# Designing a minibinder against a Bacteroidota ATP-dependent zinc protease

The target is an ATP-dependent zinc protease from Bacteroidota, or possibly one domain of it.

Target sequence: MRMKSSYTIGRNDIIDLPELDLFNIKAKIDTGAFTSALHCSRIKVSDREGTPIVSFQISGATIGRKGSTKFETSDFTQRKIKSSTGHIENRVIIKTRLVLFGKKFRTEFSLTDRSGMKFPVLLGRKFLKKGFVVDVREENLSFKMKIAQ

Starting binder sequence: GEEEEELEELERELAEDRRDLLNALESLFEMGRLMYEYMRNNGRVSEEALREYIEWAERIRDLIEYYREKLEEIERRRRRQ

In silico complex, binder last:
């Protein structure tokens, strides 16, 4: 019988999303949200020969490159998500790997078009249920582990 | 006209780039502060983390120049109007 691991995570951290070529990106732990969020732009659902495709752009400034990078995937869903104001919205949800504490976690992100946020990534309760305990007194626990190695 | 619409779109893109560049700079400062404090308290820091930090800093320097070039182009076009 496998014992459940737990990690202590602070109120924010610095993380990587390598499949999106995102590195050193700030993430806020948001226990008020169920689904994690990724801020991006030009989110468009289209059809490619009967297969739904979502495309979106991540600013080059976010990924440390000139210009912006366009991503496309068929591995997405659309779900009704209740906003902080109580409104029901249809949001695109993608899956990608998040690196934290030296480990990769396959994580769902709703795509949001809200530029100018201090935290481009919000990590919600669905992610935290993978074995995280939140200590709001702490920050950057994963990054601190990285720099100590 | 069409030229004015193109210029307004460039200005919107510049504003998006500015916001994202500020976020990238914030992560750079946080990484640097944390590494400095760790080194001060422990006398060492991960060489791999330091290398990653320097590479990130160099990418941000390039992005600042790219942003400056876009800003200068927009200003040049506005002067022609």
């Amino acid at each position: 019988m496998r014992m459940k691991s737990s990690y202590t995570i602070g109120r924010n951290d610095i993380i990587d999303l390598p499949e999106l070529d995102l590195f050193n990106i700030k993430a806020k732990i948001d226990t008020g949200a169920f689904t994690s969020a990724l801020h991006c732009s030009r989110i468009k659902v289209s059809d490619r020969e009967g297969t739904p495709i979502v495309s979106f752009q991540i600013s080059g400034a976010t990924i440390g490159r000139k210009g912006s990078t366009k991503f496309e995937t068929s591995d997405f869903t659309q779900r009704k998500i209740k906003s902080s104001t109580g409104h029901i919205e249809n949001r695109v949800i993608i899956k990608t790997r998040l690196v934290l504490f030296g480990k990769k976690f396959r994580t769902e992100f709703s795509l949001t078009d809200r530029s100018g946020m201090k935290f481009p990534v919000l990590l919600g309760r669905k992610f935290l249920k993978k074995g995280f305990v939140v200590d709001v007194r702490e920050e950057n626990l994963s990054f601190k582990m990285k720099i100590a190695q | 006209g069409e030229e004015e619409e193109e210029l307004e779109e460039l200005e919107r893109e510049l504003a998006e780039d500015r916001r994202d560049l500020l976020n990238a700079l914030e992560s750079l400062f946080e990484m640097g502060r944390l590494m400095y404090e760790y080194m001060r308290n422990n006398g060492r820091v991960s060489e791999e983390a330091l290398r990653e930090y320097i590479e990130w800093a160099e990418r941000i320097r390039d992005l600042i120049e790219y942003y400056r070039e876009k800003l200068e182009e927009i200003e040049r076009r506005r002067r022609r109007q």

All structures and binding outcomes here are computer predictions, not measurements.

## The two helices and their neighbours on the target

The first design makes the swaps D20→A/D62→I in the starting binder, our initial reference. D20, on helix 1, hydrogen-bonds to target S59 and lies against target A61, while D62, on helix 2, has no lasting contact. Predicted binding is essentially unchanged, and the reference stays. A20 still meets A61, I62 grazes target K66, and binder E30 gains a salt bridge to target K26. The lost hydrogen bond may be dispensable, or other changes may offset it.

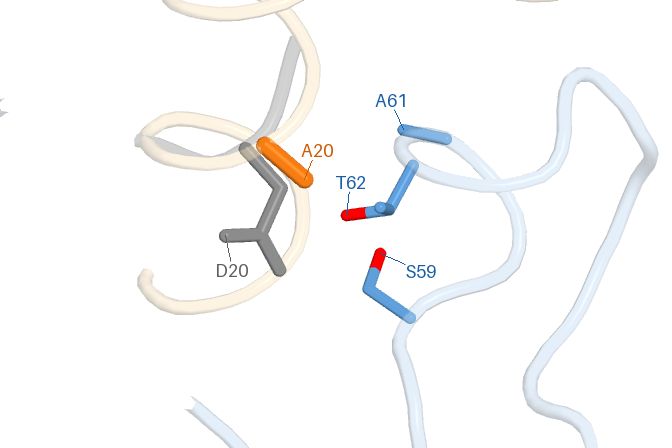
D20→A beside target S59, A61 and T62, with the old side chain gray, the new one orange and target residues blue. Dashes in these pictures mark polar contacts in a single prediction; the discussion ignores those that don't recur across predictions.

Next comes I54→E/W56→L/D62→I, all on helix 2. Of the old residues, only W56 engages the target, resting on N24, I63 and G64. This design scores above the start and becomes the reference. E54 makes no steady contact, L56 just reaches N24, and I62 brushes target I63 and G64. Elsewhere, binder R19 picks up a hydrogen bond to target H39. Removing the bulky tryptophan may let the helix settle differently, but no single swap can be credited.

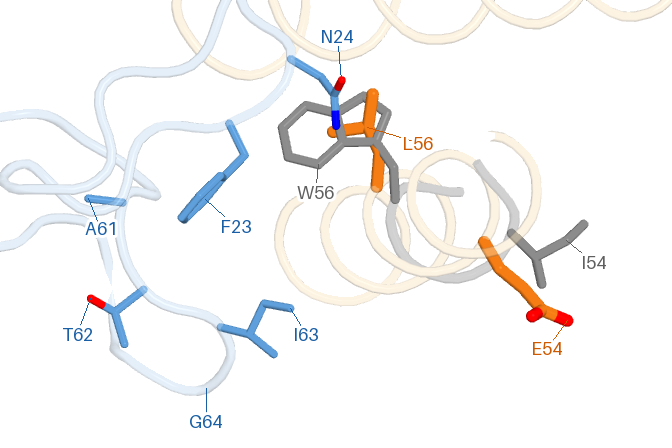
W56→L and I54→E, with target F23, N24 and A61 to G64.

E16→L/L34→S/Y66→F alters widely separated sites. In the reference, E16 forms a salt bridge with target R42, L34 sits against target N140 and F143, and Y66 lies on target R65 and K66. Computed binding goes down sharply. L16 only skims target S41 and S59, S34 hydrogen-bonds to N140 while touching F143 and K144, and F66 keeps its neighbours and adds G64. Losing a charge pair and shrinking a hydrophobic side chain beside an aromatic ring are both plausible costs.

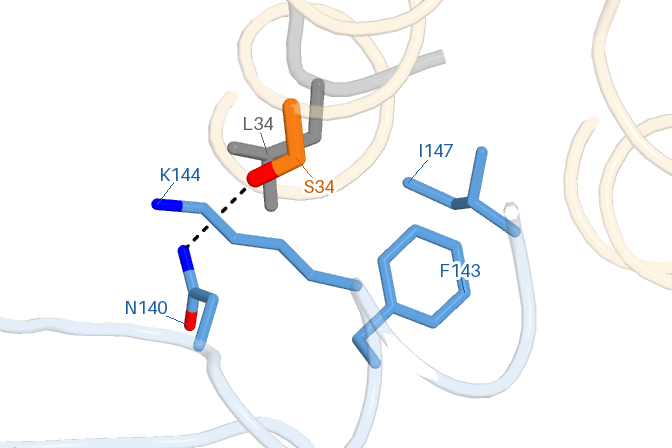
L34→S among target N140, F143, K144 and I147.

## The binder's loop and the target's C-terminal helix

E48→A is a lone swap near the start of helix 2, where the glutamate lies against target K146. Predicted binding is weaker. Alanine has no steady contact with the target, so the loss can reasonably be traced to this position. Glutamate probably supplies both the reach to meet the lysine and a favorable opposite charge, even without a defined salt bridge.

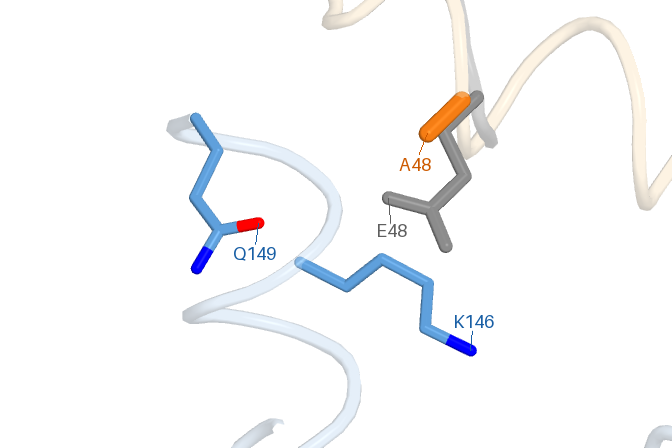
E48→A near target K146 and Q149.

In Y38→I/L63→R, the tyrosine being replaced covers target I147 and A148, and the leucine has no regular partner. The design scores far below the reference. I38 keeps the same neighbours and R63 meets target I63, but the whole binder shifts. Its E9 loses a salt bridge to target R42, and its R19 lets go of target H39. New contacts to target K26 and Q149 apparently do not compensate, and either swap could have caused the movement.

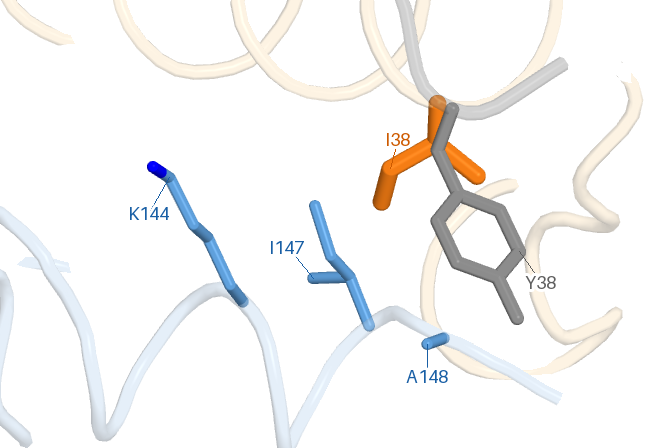
Y38→I beside target K144, I147 and A148.

E13→G/R44→Q replaces a helix 1 glutamate at the edge of target R42 and a loop arginine that hydrogen-bonds to the backbone of target A148. Computed binding holds about level, so the reference is kept. G13 has no steady contact and Q44 only grazes target I147. Binder M35 and S46 also give up some contact with target F143 and I147, respectively. Neither replaced side chain seems essential.

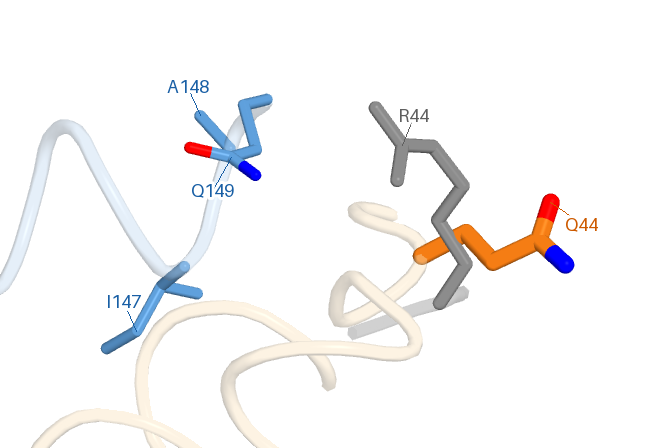
R44→Q with target I147, A148 and Q149.

R12→A/E48→D/L56→G shortens three side chains. R12 sits near the like-charged target R42, E48 rests on target K146, and L56 lightly touches target N24. Together, the swaps are predicted to impair binding. None of the new residues holds a contact, and binder S46 no longer rests on target I147. Aspartate keeps the charge at position 48 but, like alanine, seems too short. Glycine may also destabilize helix 2.

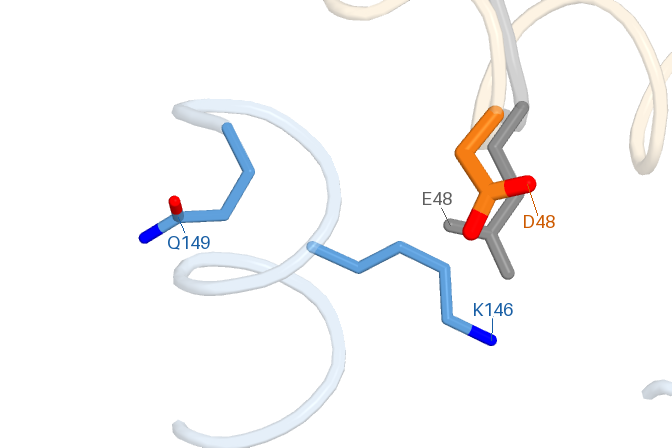
E48→D near target K146 and Q149.

## Helix 1 and the start of helix 2

A24→V adds two methyl groups at a helix 1 position with no steady target contact. Predicted binding is much weaker. V24 now presses on target A61, while binder R19 loses target H39 and binder R44 loses its hydrogen bond to target A148. The likely reading is that the larger, branched side chain crowds a close approach and nudges the binder out of place. A residue without contacts does not necessarily have room to grow.

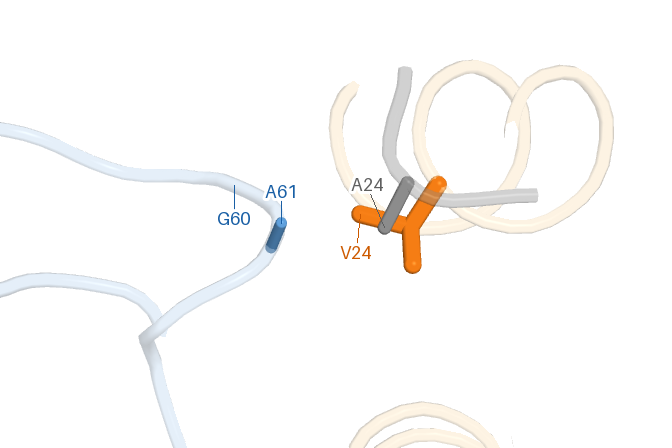
A24→V facing target G60 and A61.

V45→N/E48→K/E52→Y changes the loop and the adjoining turns of helix 2. V45 lies on target I147, and both glutamates touch target K146, with E52 forming a salt bridge despite sitting near the acidic target D16. Computed binding falls steeply. No reliable bound structure emerges, so new contacts cannot be read. Chemically, the swaps put a polar group beside an isoleucine and turn an acidic patch positive opposite a lysine, and either could be costly.

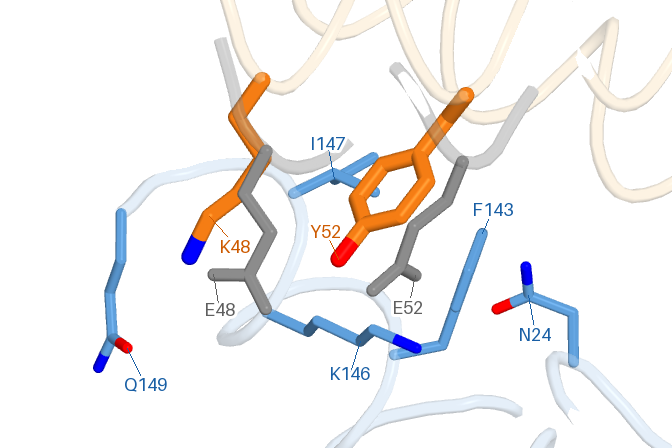
E52→Y and E48→K, with target N24, F143, K146, I147 and Q149.

D20→A now returns on its own. In the current reference, the aspartate touches target S59 and hydrogen-bonds to it. The swap is predicted to improve binding and is carried into a new reference. A20 stays against S59, and nearby binder D17 takes over the hydrogen bond. Alanine favors helices and avoids the cost of partly burying a charge, which may explain the gain. In the first design, the same swap accompanied D62→I on a different background and brought no net benefit, so context seems to matter.

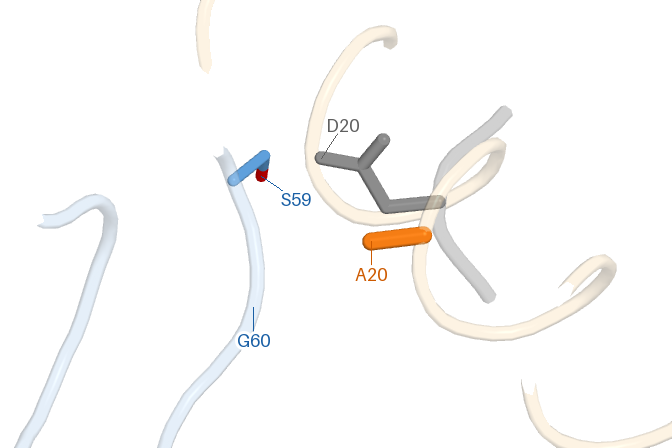
D20→A beside target S59 and G60.

The following design is E30→R/E48→D. E30 touches target I14 and hydrogen-bonds to target N140, close to the like-charged target E139, while E48 lies on target K146. It scores well below the reference. R30 looks well placed, with a salt bridge to E139 and hydrogen bonds to target N12 and N140. However, D48 again misses K146, and binder Y66 slips off target G67. Shortening position 48 may contribute, but the contacts do not explain so large a drop.

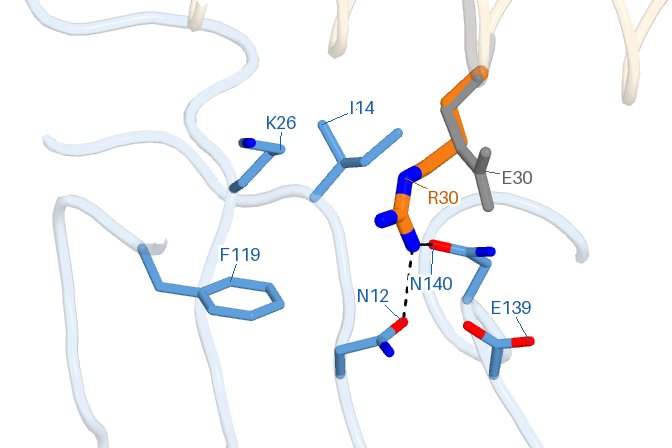
E30→R among target N12, I14, K26, F119, E139 and N140.

D17→A/V45→I replaces the aspartate now hydrogen-bonded to target S59 and the loop valine on target I147. Predicted binding weakens greatly. I45 still meets I147, but A17 has no steady contact, and binder A20 and N23 come away from target S59 and P120, respectively. With both aspartates gone, S59 may lack a polar partner to hold this stretch in place. Crowding by the larger isoleucine cannot be excluded.

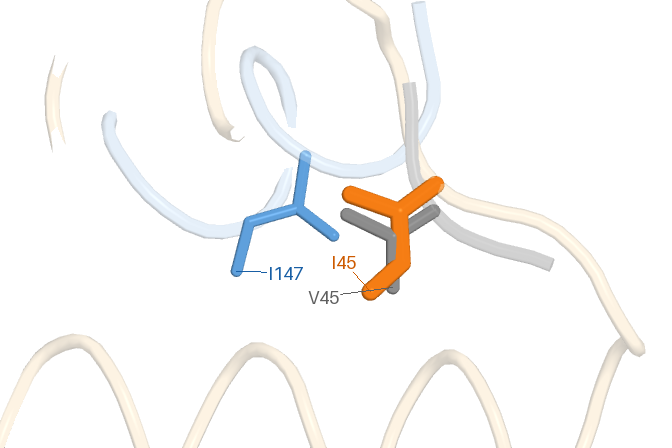
V45→I against target I147.

## The charged edges of the interface

R44→N tests a single loop residue, which here hydrogen-bonds to the backbone of target A148 and Q149. The design scores about the same as the reference and is not adopted. N44 makes no lasting contact. As with glutamine earlier, the arginine is hardly missed, perhaps because hydrogen bonds to an exposed chain end offer little advantage over those to water.

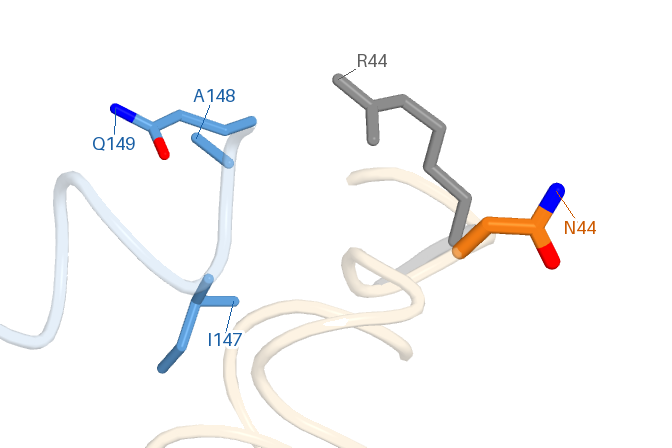
R44→N near target I147, A148 and Q149.

R19→Q/E52→D makes one swap in each helix. R19 leans on target H39, and E52 forms its salt bridge with target K146 while lying near the like-charged target D16. Computed binding goes up, making this the reference. Q19 touches target G116, and D52 keeps the salt bridge without approaching D16. Other binder residues gain partners too: E30 pairs with target K26, E58 with target R65, and R59 hydrogen-bonds to the backbone of target D21. The shorter acid may keep the attraction while easing repulsion, though Q19 could share the credit.

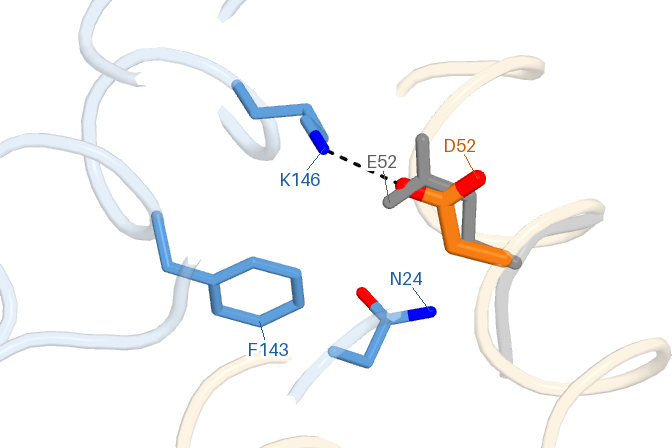
E52→D with target N24, F143 and K146.

In E9→D/R59→Y/Y66→E, all three old residues engage the target. E9 pairs with R42, and Y66 lies on K66 and G67. R59 forms a salt bridge with target D21 and hydrogen-bonds to target T62 and the backbone of D21 and G60. Predicted binding is weaker. D9 and E66 lose contact, while Y59 keeps the G60 hydrogen bond and touches target I63 but gives up D21. The salt bridge from binder E58 to target R65 also disappears. Losses at both ends of the interface probably add up.

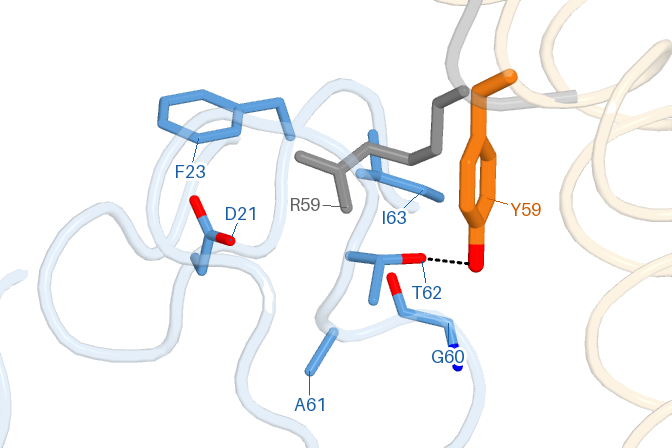
R59→Y with target D21, F23 and G60 to I63.

E16→L/D52→E changes two acids that form salt bridges, with target R42 and K146 respectively. The design scores below the reference. L16 again merely brushes target S41 and S59. E52 keeps K146 but is back near target D16, and the links from binder E58 to target R65 and from binder R59 to the target backbone are lost. This fits a preference for aspartate at position 52, but the broken R42 pair could also account for the result.

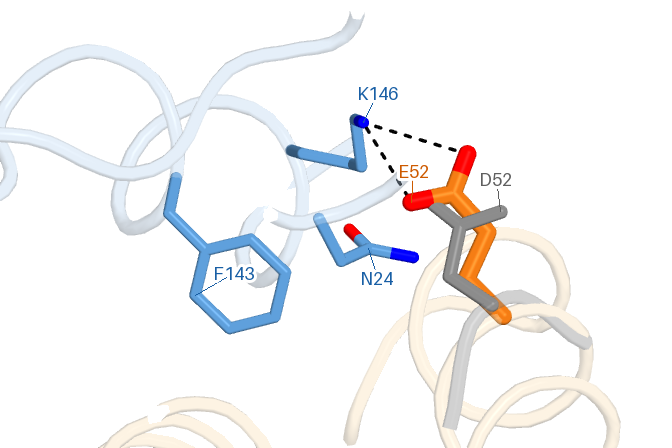
D52→E with target N24, F143 and K146.

E9→K/E13→I/E16→M replaces the row of helix 1 glutamates facing target R42. E9 and E16 form salt bridges with it, and E13 touches it lightly. These swaps are predicted to impair binding severely. The binder has no dependable placement, so no new contacts can be described. Probably R42 needs an acidic partner, and it is instead offered a lysine and two hydrophobic side chains.

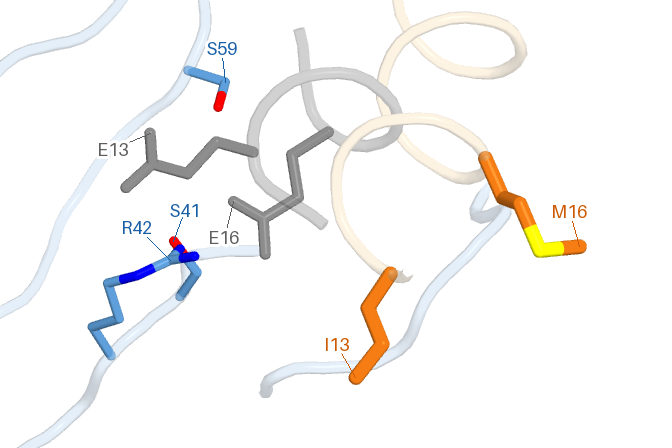
E16→M and E13→I laid onto the earlier design's pose, with target S41, R42 and S59.

Y38→M/S46→I/R59→H involves both helices and the loop. Y38 covers target I147 and A148. S46 hydrogen-bonds to the backbone of target K146 and I147 and touches Q149, while R59 holds target D21, G60 and T62. Computed binding drops far below that of the reference. Again, no trustworthy complex is predicted. Isoleucine lacks serine's hydroxyl and may distort the loop, histidine is shorter than arginine and mostly uncharged, and methionine lacks tyrosine's broad ring. Their separate effects are unknown.

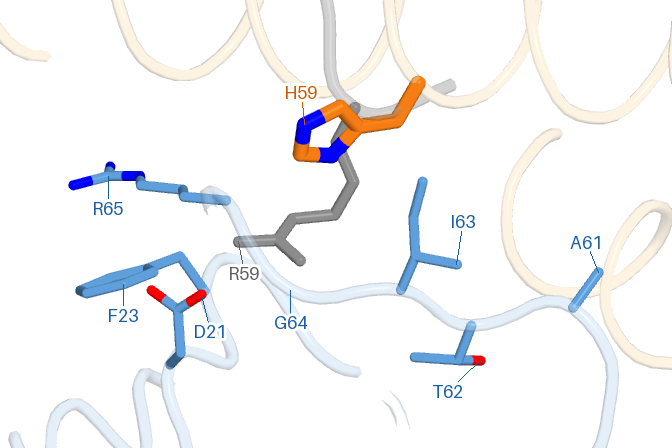
R59→H with target D21, F23 and A61 to R65.

## The whole interface

The best design overall carries R19→Q/D20→A/E52→D/I54→E/W56→L/D62→I. Its predicted binding is much stronger than that of the start, and its interface is modelled with confidence.

Final binder sequence: GEEEEELEELERELAEDRQALLNALESLFEMGRLMYEYMRNNGRVSEEALRDYEELAERIRILIEYYREKLEEIERRRRRQ

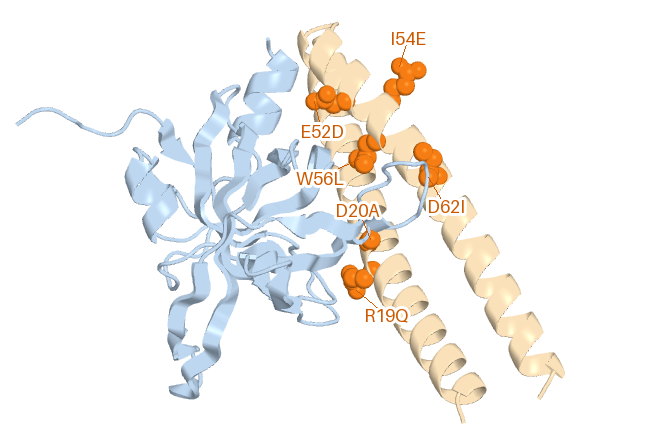
The final complex, with the target pale blue, the binder pale orange and side chains that differ from the start shown as orange spheres.

The predictions favor a hydrophobic surface against target F143, I147 and A148, supplied by binder M31, L34, M35, Y38, V45 and A49. Binder S46 secures the loop through hydrogen bonds to the target backbone. Designs that alter L34, Y38, V45 or S46 all score much lower, although each includes other swaps.

Around that surface, the predictions favor matching charges at the right distance. Target R42 suits glutamates at binder positions 9 and 16. Target K146 suits a long acid at 48 and, less certainly, a short one at 52 that stays clear of target D16. Binder E30 pairs with target K26, E58 with target R65, and R59 with target D21, while binder I62, L63 and Y66 rest along the target's 60 to 67 stretch.

Near target S59 and A61, the predictions favor alanine at binder positions 20 and 24, probably with D17 retained as a hydrogen-bond partner. Position 44 tolerates shorter polar residues, and position 13 appears forgiving. They argue against adding bulk at 24, shortening 48, or stripping the acids that face target R42 and K146.